Side-chain changes in an antibody Fv against a Streptomyces DUF1918 protein

The target, a DUF1918 domain-containing protein from Streptomyces, or possibly one domain of it: MSIEIGTRVRFTRGHSRAGQVGIVDDVDAFDDNSPYRVVDDEGEFLGWTGDVEPVTSASSDQHREALVTRAKELLAGTPHTVADIIAMANFLAGGDA

The starting antibody, heavy and light variable domains: VH: EVQLQQPGPVLVKPGASVRMSCKASGYTFTDYFMNWVKQSHGKSLEWIGIIDPEDGHHKYNQKFKGKATLTVDTSSSTAYMELNSLTSEDSAVYYCTRMNTRLGLSSSWDYWGQGTSVTVSS VL: DVVLTQTPLSLPVNIGDQASISCKSTKSLLSIFGKNYLDWYLQKPGQSPQLLIYLASNRYSGVPDRFSGSGSGTDFTLKISRVEAEDLGVYYCFQDLRGYTFGSGTKLEIK

A model of the two together, with the target as the first chain:
């Protein structure tokens, strides 16, 4: 099953970053071994790998899903991409003041 | 001072293999990804692959899968690339280059070796 | 697959001229973090490439301020305000968001 751009992931056992959390920001569907480009929460490159899984924490997933939903609502009625939705969601997460 | 030391020119026969080194100094070897790049004479640059020296995790350009093998030896701070089944199309200069992920969240390649010229002669 | 198309392929100039090099990408290089993953490298004759500009517009350490990068998305430009003899060589744009791709190169030559 392919992991989508914008998904929060955790490095699995066997990776040097095992347990570390990141975000998939690109996918190379033709690379069986290292399909996912992973960055940290600030956008710093962590590596290309297949050794990640979606974050299973329900509270973290629920919060990010809520931000994505709100970002979709704010962009509704305008031309936009998935990348625009994620950028808006990240703005909402950092701009609570 | 950061340096990536590569061996001088090599001459090899068709069908053989060559393994070239890239010895890093002046920084913590395992903190930075290493890339390999091919430049055929008078041509542009082609990315071959990337390796994480921390655990040997790697990704290849699809064009070079089966041709190139990337490895590291952390005890000697040395990255290696092996090219197999050499043909005249493999004659090129091969560079190793360091990825710097600490330049304002970039992943730019800030230090390059001087290149190893490989000539495959019949 | 990202293709970077540079124009011109050859750029003859006199010392002191302004030079401008275009790089066009077949896909947007703007990341979900709002950054353009487009670099410029110079390969001087007989040398390995050296980093000039990263993230479209930031000068790497030690690069003179006569070099400037601009652009976003798919269209990028490198400008040299006053060309000097040490600027001779081949300029490559490079993208590192969708894999790793170099442009075809632009040779800067002194007339």
């Amino acid at each position: 099953m392919s992991i989508e751009i914008g998904t929060r992931v955790r490095f699995t056992r066997g990776h040097s970053r095992a347990g570390q959390v990141g975000i998939v920001d690109d996918v190379d569907a033709f690379d069986d071994n290292s399909p996912y480009r992973v960055v940290d929460d600030e956008g710093e490159f962590l590596g290309w790998t297949g050794d990640v899984e979606p974050v299973t924490s329900a509270s973290s997933d629920q919060h990010r899903e809520a931000l994505v939903t709100r970002a979709k609502e704010l962009l509704a009625g305008t031309p936009h991409t998935v990348a625009d939705i994620i950028a808006m969601a990240n703005f909402l997460a950092g701009g609570d003041a | 001072e950061v340096q990536l030391q590569q061996p001088g020119p090599v001459l090899v026969k068709p069908g053989a293999s060559v393994r070239m080194s890239c010895k890093a100094s002046g920084y913590t070897f395992t903190d930075y990804f290493m890339n390999w790049v091919k430049q055929s004479h008078g041509k542009s640059l082609e990315w071959i692959g990337i390796i994480d020296p921390e655990d040997g995790h790697h990704k290849y350009n699809q064009k070079f899968k089966g041709k190139a093998t990337l490895t590291v030896d952390t005890s000697s701070s040395t990255a290696y690339m092996e090219l197999n089944s050499l043909t005249s199309e493999d004659s090129a200069v091969y560079y190793c280059t360091r990825m710097n992920t600490r330049l304002g969240l970039s992943s730019s390649w800030d230090y390059w070796g001087q290149g190893t010229s490989v000539t495959v002669s019949s | 697959d990202v293709v970077l198309t540079q124009t011109p392929l050859s750029l003859p100039v006199n010392i002191g001229d302004q030079a401008s090099i275009s790089c066009k990408s077949t896909k947007s290089l703007l990341s979900i973090f709002g950054k353009n993953y487009l670099d410029w490298y110079l390969q001087k004759p007989g040398q390995s490439p050296q980093l000039l500009i990263y993230l479209a517009s930031n000068r790497y350490s030690g690069v003179p301020d006569r070099f400037s990068g601009s652009g976003s998305g798919t269209d990028f430009t490198l400008k040299i305000s006053r060309v000097e003899a040490e600027d001779l060589g081949v300029y490559y744009c490079f993208q590192d968001l969708r894999g790793y791709t170099f442009g075809s190169g632009t040779k800067l030559e002194i007339k």

The site was an acidic stretch of strands and loops. Heavy Phe33, Ile50, Met99 and Thr101 gathered around target Phe45, heavy Asp55 hydrogen-bonded to target Ser16, and heavy Lys59 formed salt bridges with target Asp28 and Asp31. Light Arg98 paired with target Asp26, and light Tyr100 hydrogen-bonded to target Trp48.

None of these antibodies was made or assayed, so every structure and binding effect is a prediction. Numbering runs sequentially along each chain. Each mutant was compared with the template, the best design up to that point.

1. Light isoleucine 32 to phenylalanine, in CDR-L1, left the score about level. The isoleucine had rested against target Ala83, whereas the ring lay against target Asp25. One contact replaced another, and the starting design remained the template.

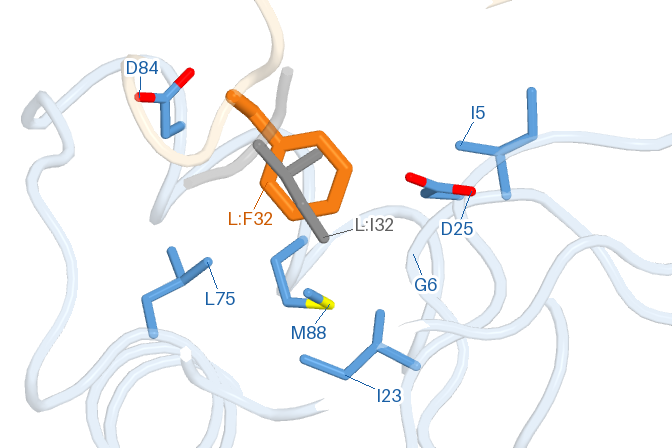
Light isoleucine 32 to phenylalanine near target Ile5, Ile23 and Asp25, with the old side chain gray, the new one orange and target residues blue. Throughout, dashed lines are the polar contacts of just the one model drawn; some don't hold up in repeat predictions, and the text doesn't count them.

2. Light isoleucine 32 to valine was also expected to make little difference. The shorter side chain lost target Ala83 and found no lasting partner, which suggested that this contact had been worth little.

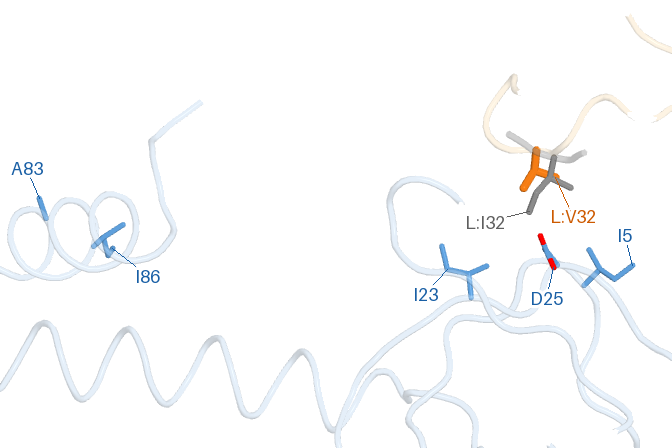
Light isoleucine 32 to valine, with target Ile5, Asp25 and Ala83.

3. Light phenylalanine 33 to isoleucine scored much like the template. The CDR-L1 ring had covered target Val39, Glu42 and Gly43, and isoleucine kept only Gly43. New contacts may have compensated: heavy His57 hydrogen-bonded to target Ser34 and the Trp48 backbone, and light Ile32 reached target Ile5.

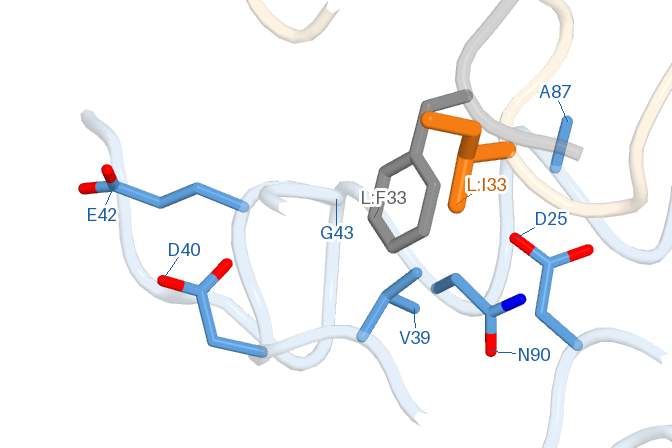
Light phenylalanine 33 to isoleucine, with target Val39, Glu42 and Gly43.

4. Light arginine 98 to histidine, in CDR-L3, was far superior by the score. Arginine had made a salt bridge with target Asp26, while histidine lay against the same residue and hydrogen-bonded to it. Light Leu97 also gained contact with target Arg37, and light Ile32 with target Ile5. The compact ring probably let the loop sit more snugly than the long arginine had, even at the price of a charge pair. This mutant became the template.

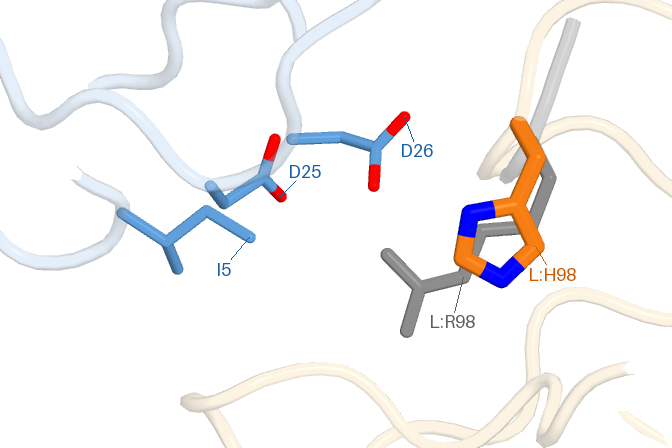
Light arginine 98 to histidine, with target Ile5, Asp25 and Asp26.

5. Heavy leucine 103 to proline, in CDR-H3, was predicted to be neutral. Leucine had no stable contact, and proline only grazed target Glu44. Heavy Gly104 and light Lys35 gained polar contacts with that glutamate, but heavy Thr101 came off target Phe45, so gains and losses may have cancelled.

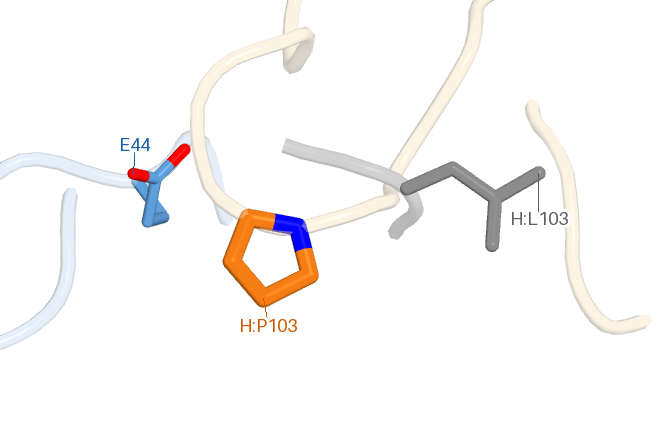
Heavy leucine 103 to proline beside target Glu44, with the old binder laid onto the new pose.

6. With light leucine 97 to isoleucine, the score hardly moved. This CDR-L3 leucine had lain against target Asp26 and Arg37. Isoleucine held only Asp26, and light Ile32 lost target Ile5, yet a hydrophobic side chain of the same size apparently sufficed.

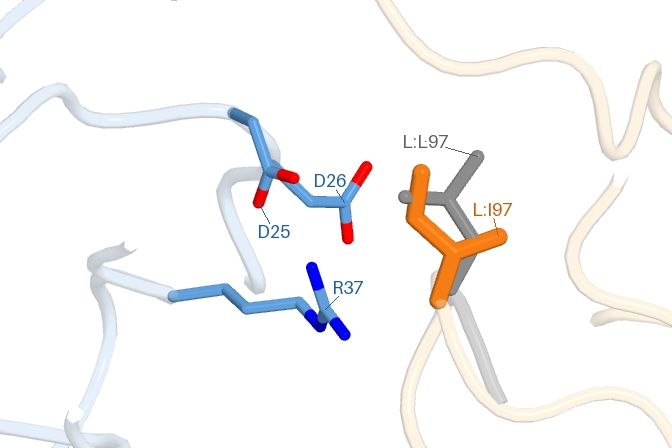
Light leucine 97 to isoleucine, with target Asp25, Asp26 and Arg37.

7. Light histidine 98 to asparagine was expected to hurt badly. Asparagine merely brushed target Asp26, without the histidine's hydrogen bond. The backbones of light Leu97 and Gly99 now bonded to target Arg37 and Asp26, respectively, while light Leu97 lost its packing on Arg37 and light Ile32 left target Ile5 and Asp25. Being shorter than arginine was evidently not enough, and the ring's shape and bonding geometry seemed to matter.

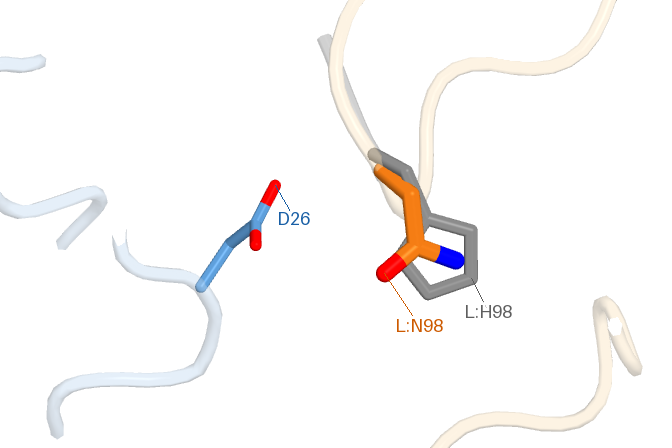
Light histidine 98 to asparagine beside target Asp26, with the old binder laid onto the new pose.

8. Light leucine 97 to alanine came out far inferior by the score. Packing against target Asp26 and Arg37 gave way to a backbone hydrogen bond with Arg37. Light His98 lost its bond to Asp26, which the light Gly99 backbone took up, and light Tyr37 lost its packing on target Arg37. The leucine's bulk had probably helped position its neighbours.

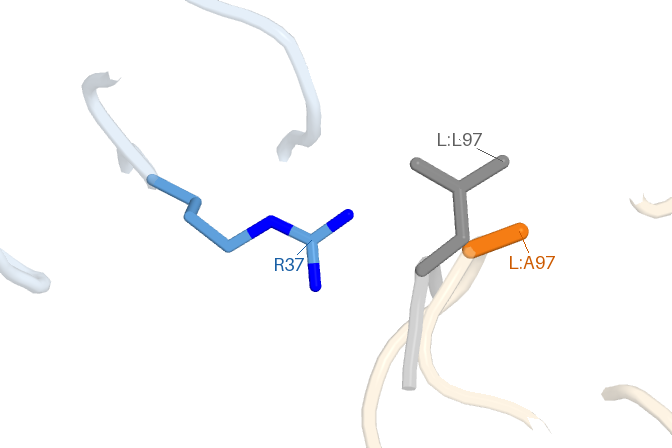
Light leucine 97 to alanine beside target Arg37, with the old binder laid onto the new pose.

9. Light tyrosine 37 to threonine, in CDR-L1, was predicted to hurt. The tyrosine had leaned on target Arg37 and hydrogen-bonded to the backbone of target Gly43. Threonine, presumably too short, did neither. Light Leu97 also slipped off target Arg37, and light Ile32 off target Ile5.

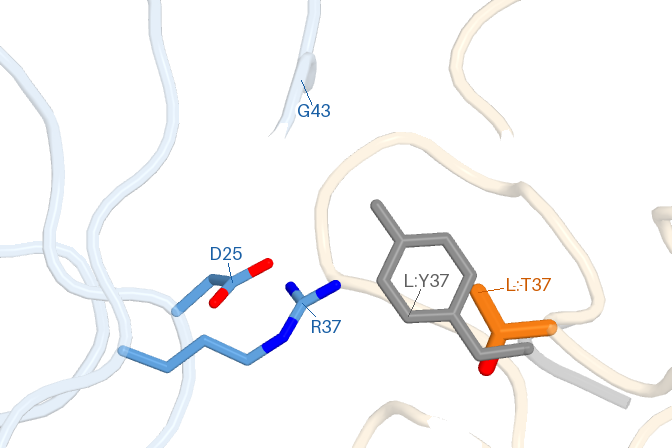
Light tyrosine 37 to threonine, with target Asp25, Arg37 and Gly43.

10. Heavy glutamate 54 to leucine, in CDR-H2, brought no clear change in the score. Both side chains only skimmed target Ser16, so charge seemed unimportant at this edge of the interface.

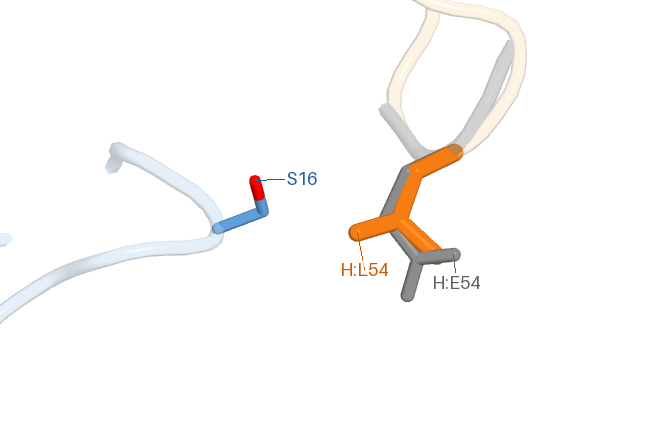
Heavy glutamate 54 to leucine beside target Ser16, with the old binder laid onto the new pose.

11. Light leucine 97 to asparagine proved inferior by the score. Like alanine, asparagine traded the packing on target Asp26 and Arg37 for a backbone bond to Arg37. Again light His98 lost its hydrogen bond to Asp26, and light Tyr37 its packing on target Arg37. Taken together, the substitutions here suggested a need for both bulk and hydrophobic character.

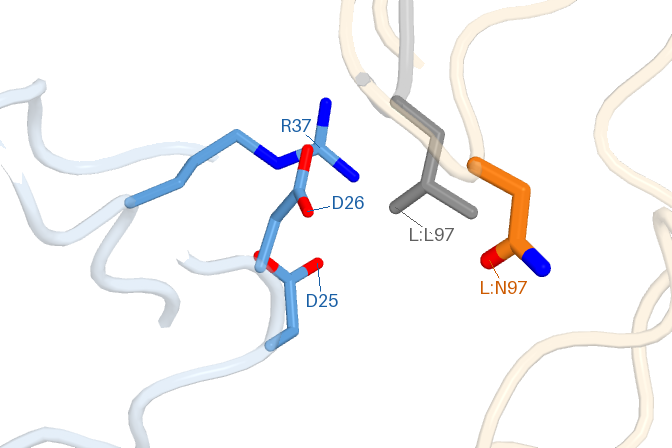
Light leucine 97 to asparagine, with target Asp25, Asp26 and Arg37.

12. Light phenylalanine 33 to asparagine was expected neither to help nor to hurt. The ring had spread over target Ile23, Val39 and Asp41 through Gly43, whereas asparagine scarcely reached Gly43. New hydrogen bonds, from heavy His57 to target Thr49 and heavy Thr101 to target Glu44, may have offset the loss. For a second time, this broad contact appeared dispensable.

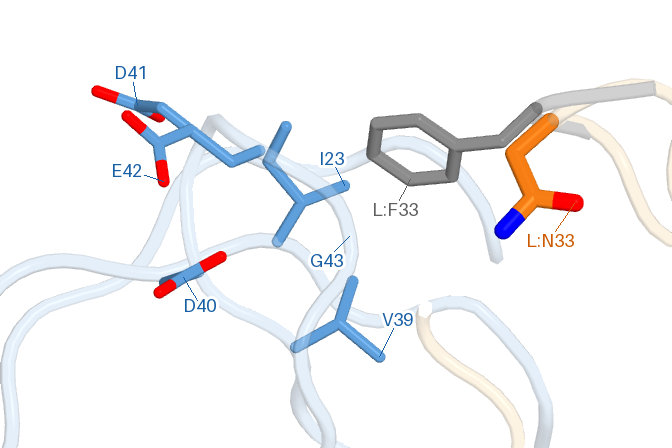
Light phenylalanine 33 to asparagine, with target Ile23, Val39 and Asp41 through Gly43.

13. Light aspartate 96 to serine, in CDR-L3, was superior by the score. The aspartate had bonded to target Arg37 through its backbone, and serine kept only a faint contact there, while heavy Thr101 gained a hydrogen bond to target Glu44. Removing a negative charge near an acidic surface may have helped, though the contacts alone did not explain the gain. The mutation joined light His98 in the new template.

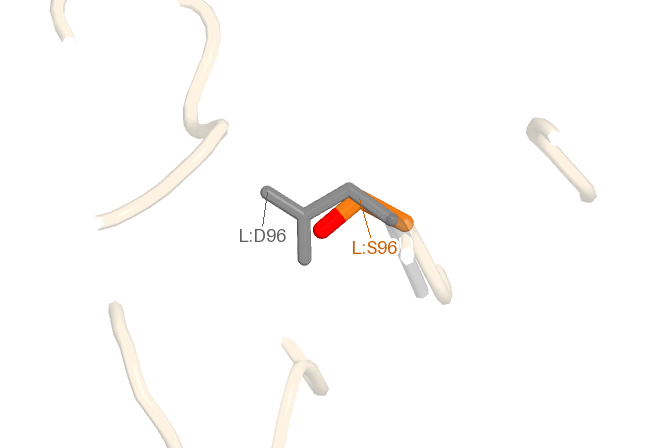
Light aspartate 96 to serine, with no target residue close enough to be drawn.

14. Heavy glycine 104 to aspartate, in CDR-H3, scored on a par with the template. Neither residue engaged the target consistently, which probably explained why an added negative charge was tolerated here.

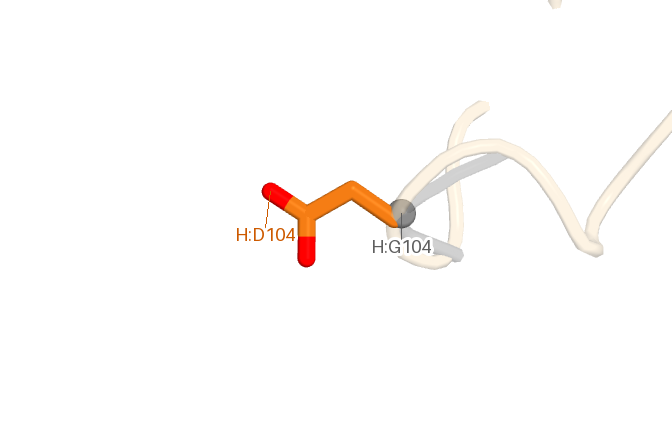
Heavy glycine 104 to aspartate, with no target residue close enough to be drawn.

15. Heavy lysine 59 to leucine, in CDR-H2, was expected to hurt severely. The lysine had formed salt bridges with target Asp28 and Asp31, hydrogen-bonded to the Ser34 backbone, and lain against Ser34 and Trp48. With leucine, the complex could not be modelled reliably. A purely hydrophobic side chain could supply none of those polar links, the likely cause of the drop.

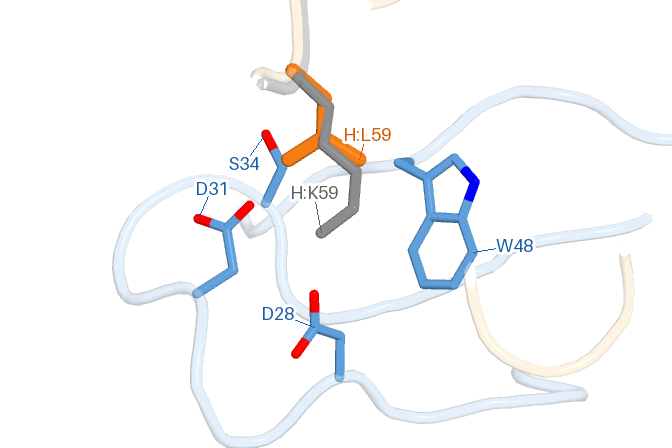
Heavy lysine 59 to leucine, laid onto the earlier design's pose, with target Asp28, Asp31, Ser34 and Trp48.

16. For heavy serine 106 to valine, in CDR-H3, the result was inferior by the score. Serine had made no regular contact, while valine brushed target Arg37, Gly43, Glu44 and Phe45. Heavy Thr101 lost its hold on target Glu44, and heavy Leu105 left target Glu42. The branched side chain may have displaced the loop, a cost that new hydrogen bonds from light Lys35 and Ser96 did not repay.

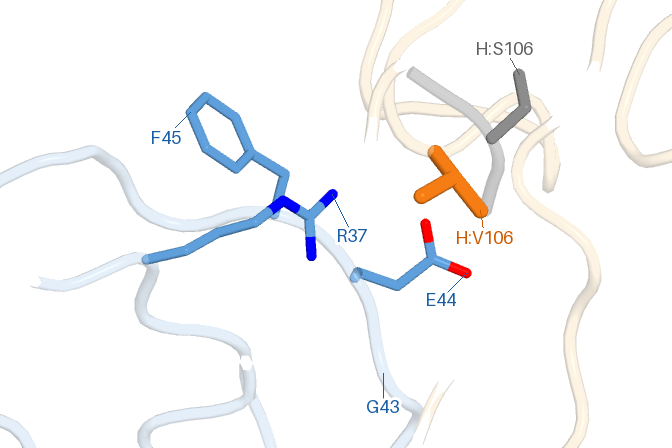
Heavy serine 106 to valine, with target Arg37, Gly43, Glu44 and Phe45.

17. Heavy leucine 105 to serine was predicted to change little. The CDR-H3 leucine had lain along target Glu42, Gly43 and Glu44, and serine retained only Glu44. Hydrophobic bulk seemed to add little against this charged loop.

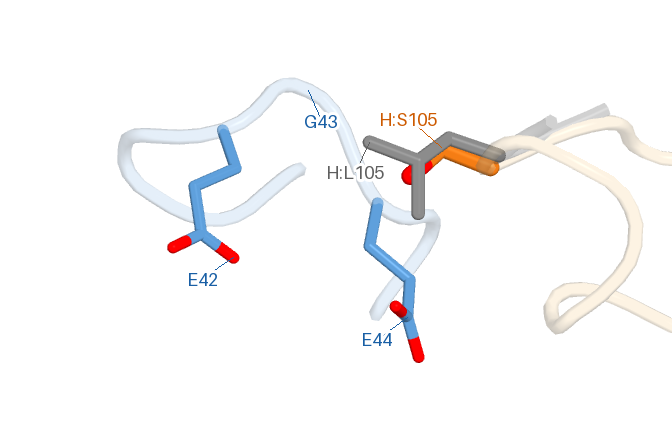
Heavy leucine 105 to serine, with target Glu42, Gly43 and Glu44.

18. Heavy lysine 59 to tyrosine was far inferior by the score. As with leucine, no dependable binding pose emerged. Tyrosine offered a ring and a hydroxyl but no positive charge for target Asp28 and Asp31, pointing again to the lysine's charged tip and flexible reach.

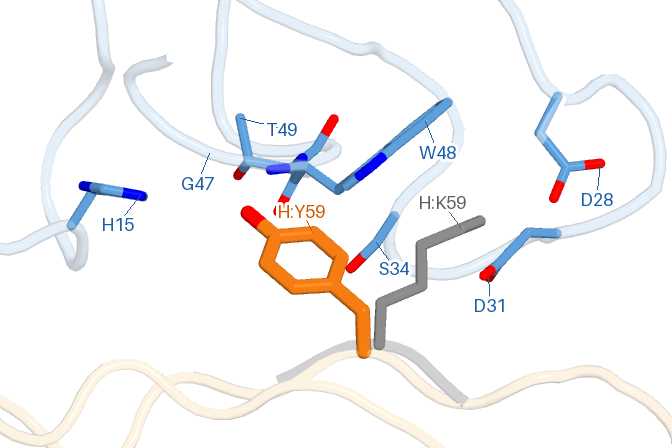
Heavy lysine 59 to tyrosine, laid onto the earlier design's pose, with target Asp28, Asp31, Ser34 and Trp48.

The best design carried two mutations, light arginine 98 to histidine and light aspartate 96 to serine. It was far superior to the start by the score, and its interface was modelled with confidence.

Its sequences: VH: EVQLQQPGPVLVKPGASVRMSCKASGYTFTDYFMNWVKQSHGKSLEWIGIIDPEDGHHKYNQKFKGKATLTVDTSSSTAYMELNSLTSEDSAVYYCTRMNTRLGLSSSWDYWGQGTSVTVSS VL: DVVLTQTPLSLPVNIGDQASISCKSTKSLLSIFGKNYLDWYLQKPGQSPQLLIYLASNRYSGVPDRFSGSGSGTDFTLKISRVEAEDLGVYYCFQSLHGYTFGSGTKLEIK

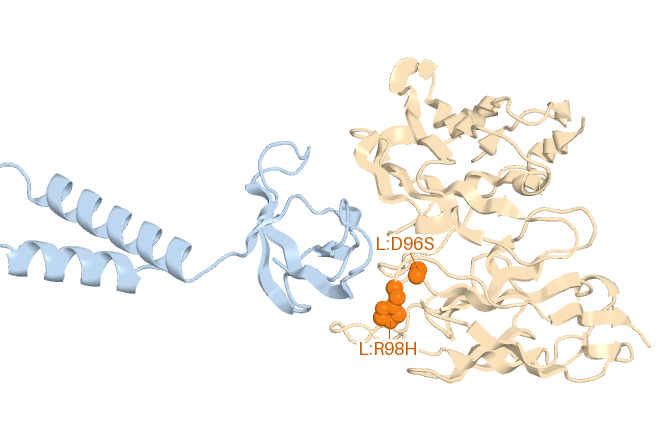
The whole final complex, with the target pale blue, the binder pale orange and the side chains that differ from the start as orange spheres.

For this target, the predictions favored a lysine at heavy 59 to meet target Asp28 and Asp31, and a histidine at light 98 against target Asp26. Around target Arg37, they favored leucine or isoleucine at light 97, tyrosine at light 37, and serine over aspartate at light 96. The heavy-chain cluster around target Phe45, heavy Asp55 at target Ser16 and light Tyr100 at target Trp48 persisted in the final model, although no mutant probed them. Light 32 and 33 and heavy 54, 103, 104 and 105 tolerated the substitutions tried.

The changes predicted to hurt, and so to avoid, were replacing heavy Lys59 with an uncharged residue, putting arginine or asparagine at light 98, making light 97 small or polar, shortening light Tyr37, and placing valine at heavy 106. Even on this acidic surface, positive charge was not favored everywhere: it appeared crucial between target Asp28 and Asp31, while at Asp26 a close fit seemed to count for more.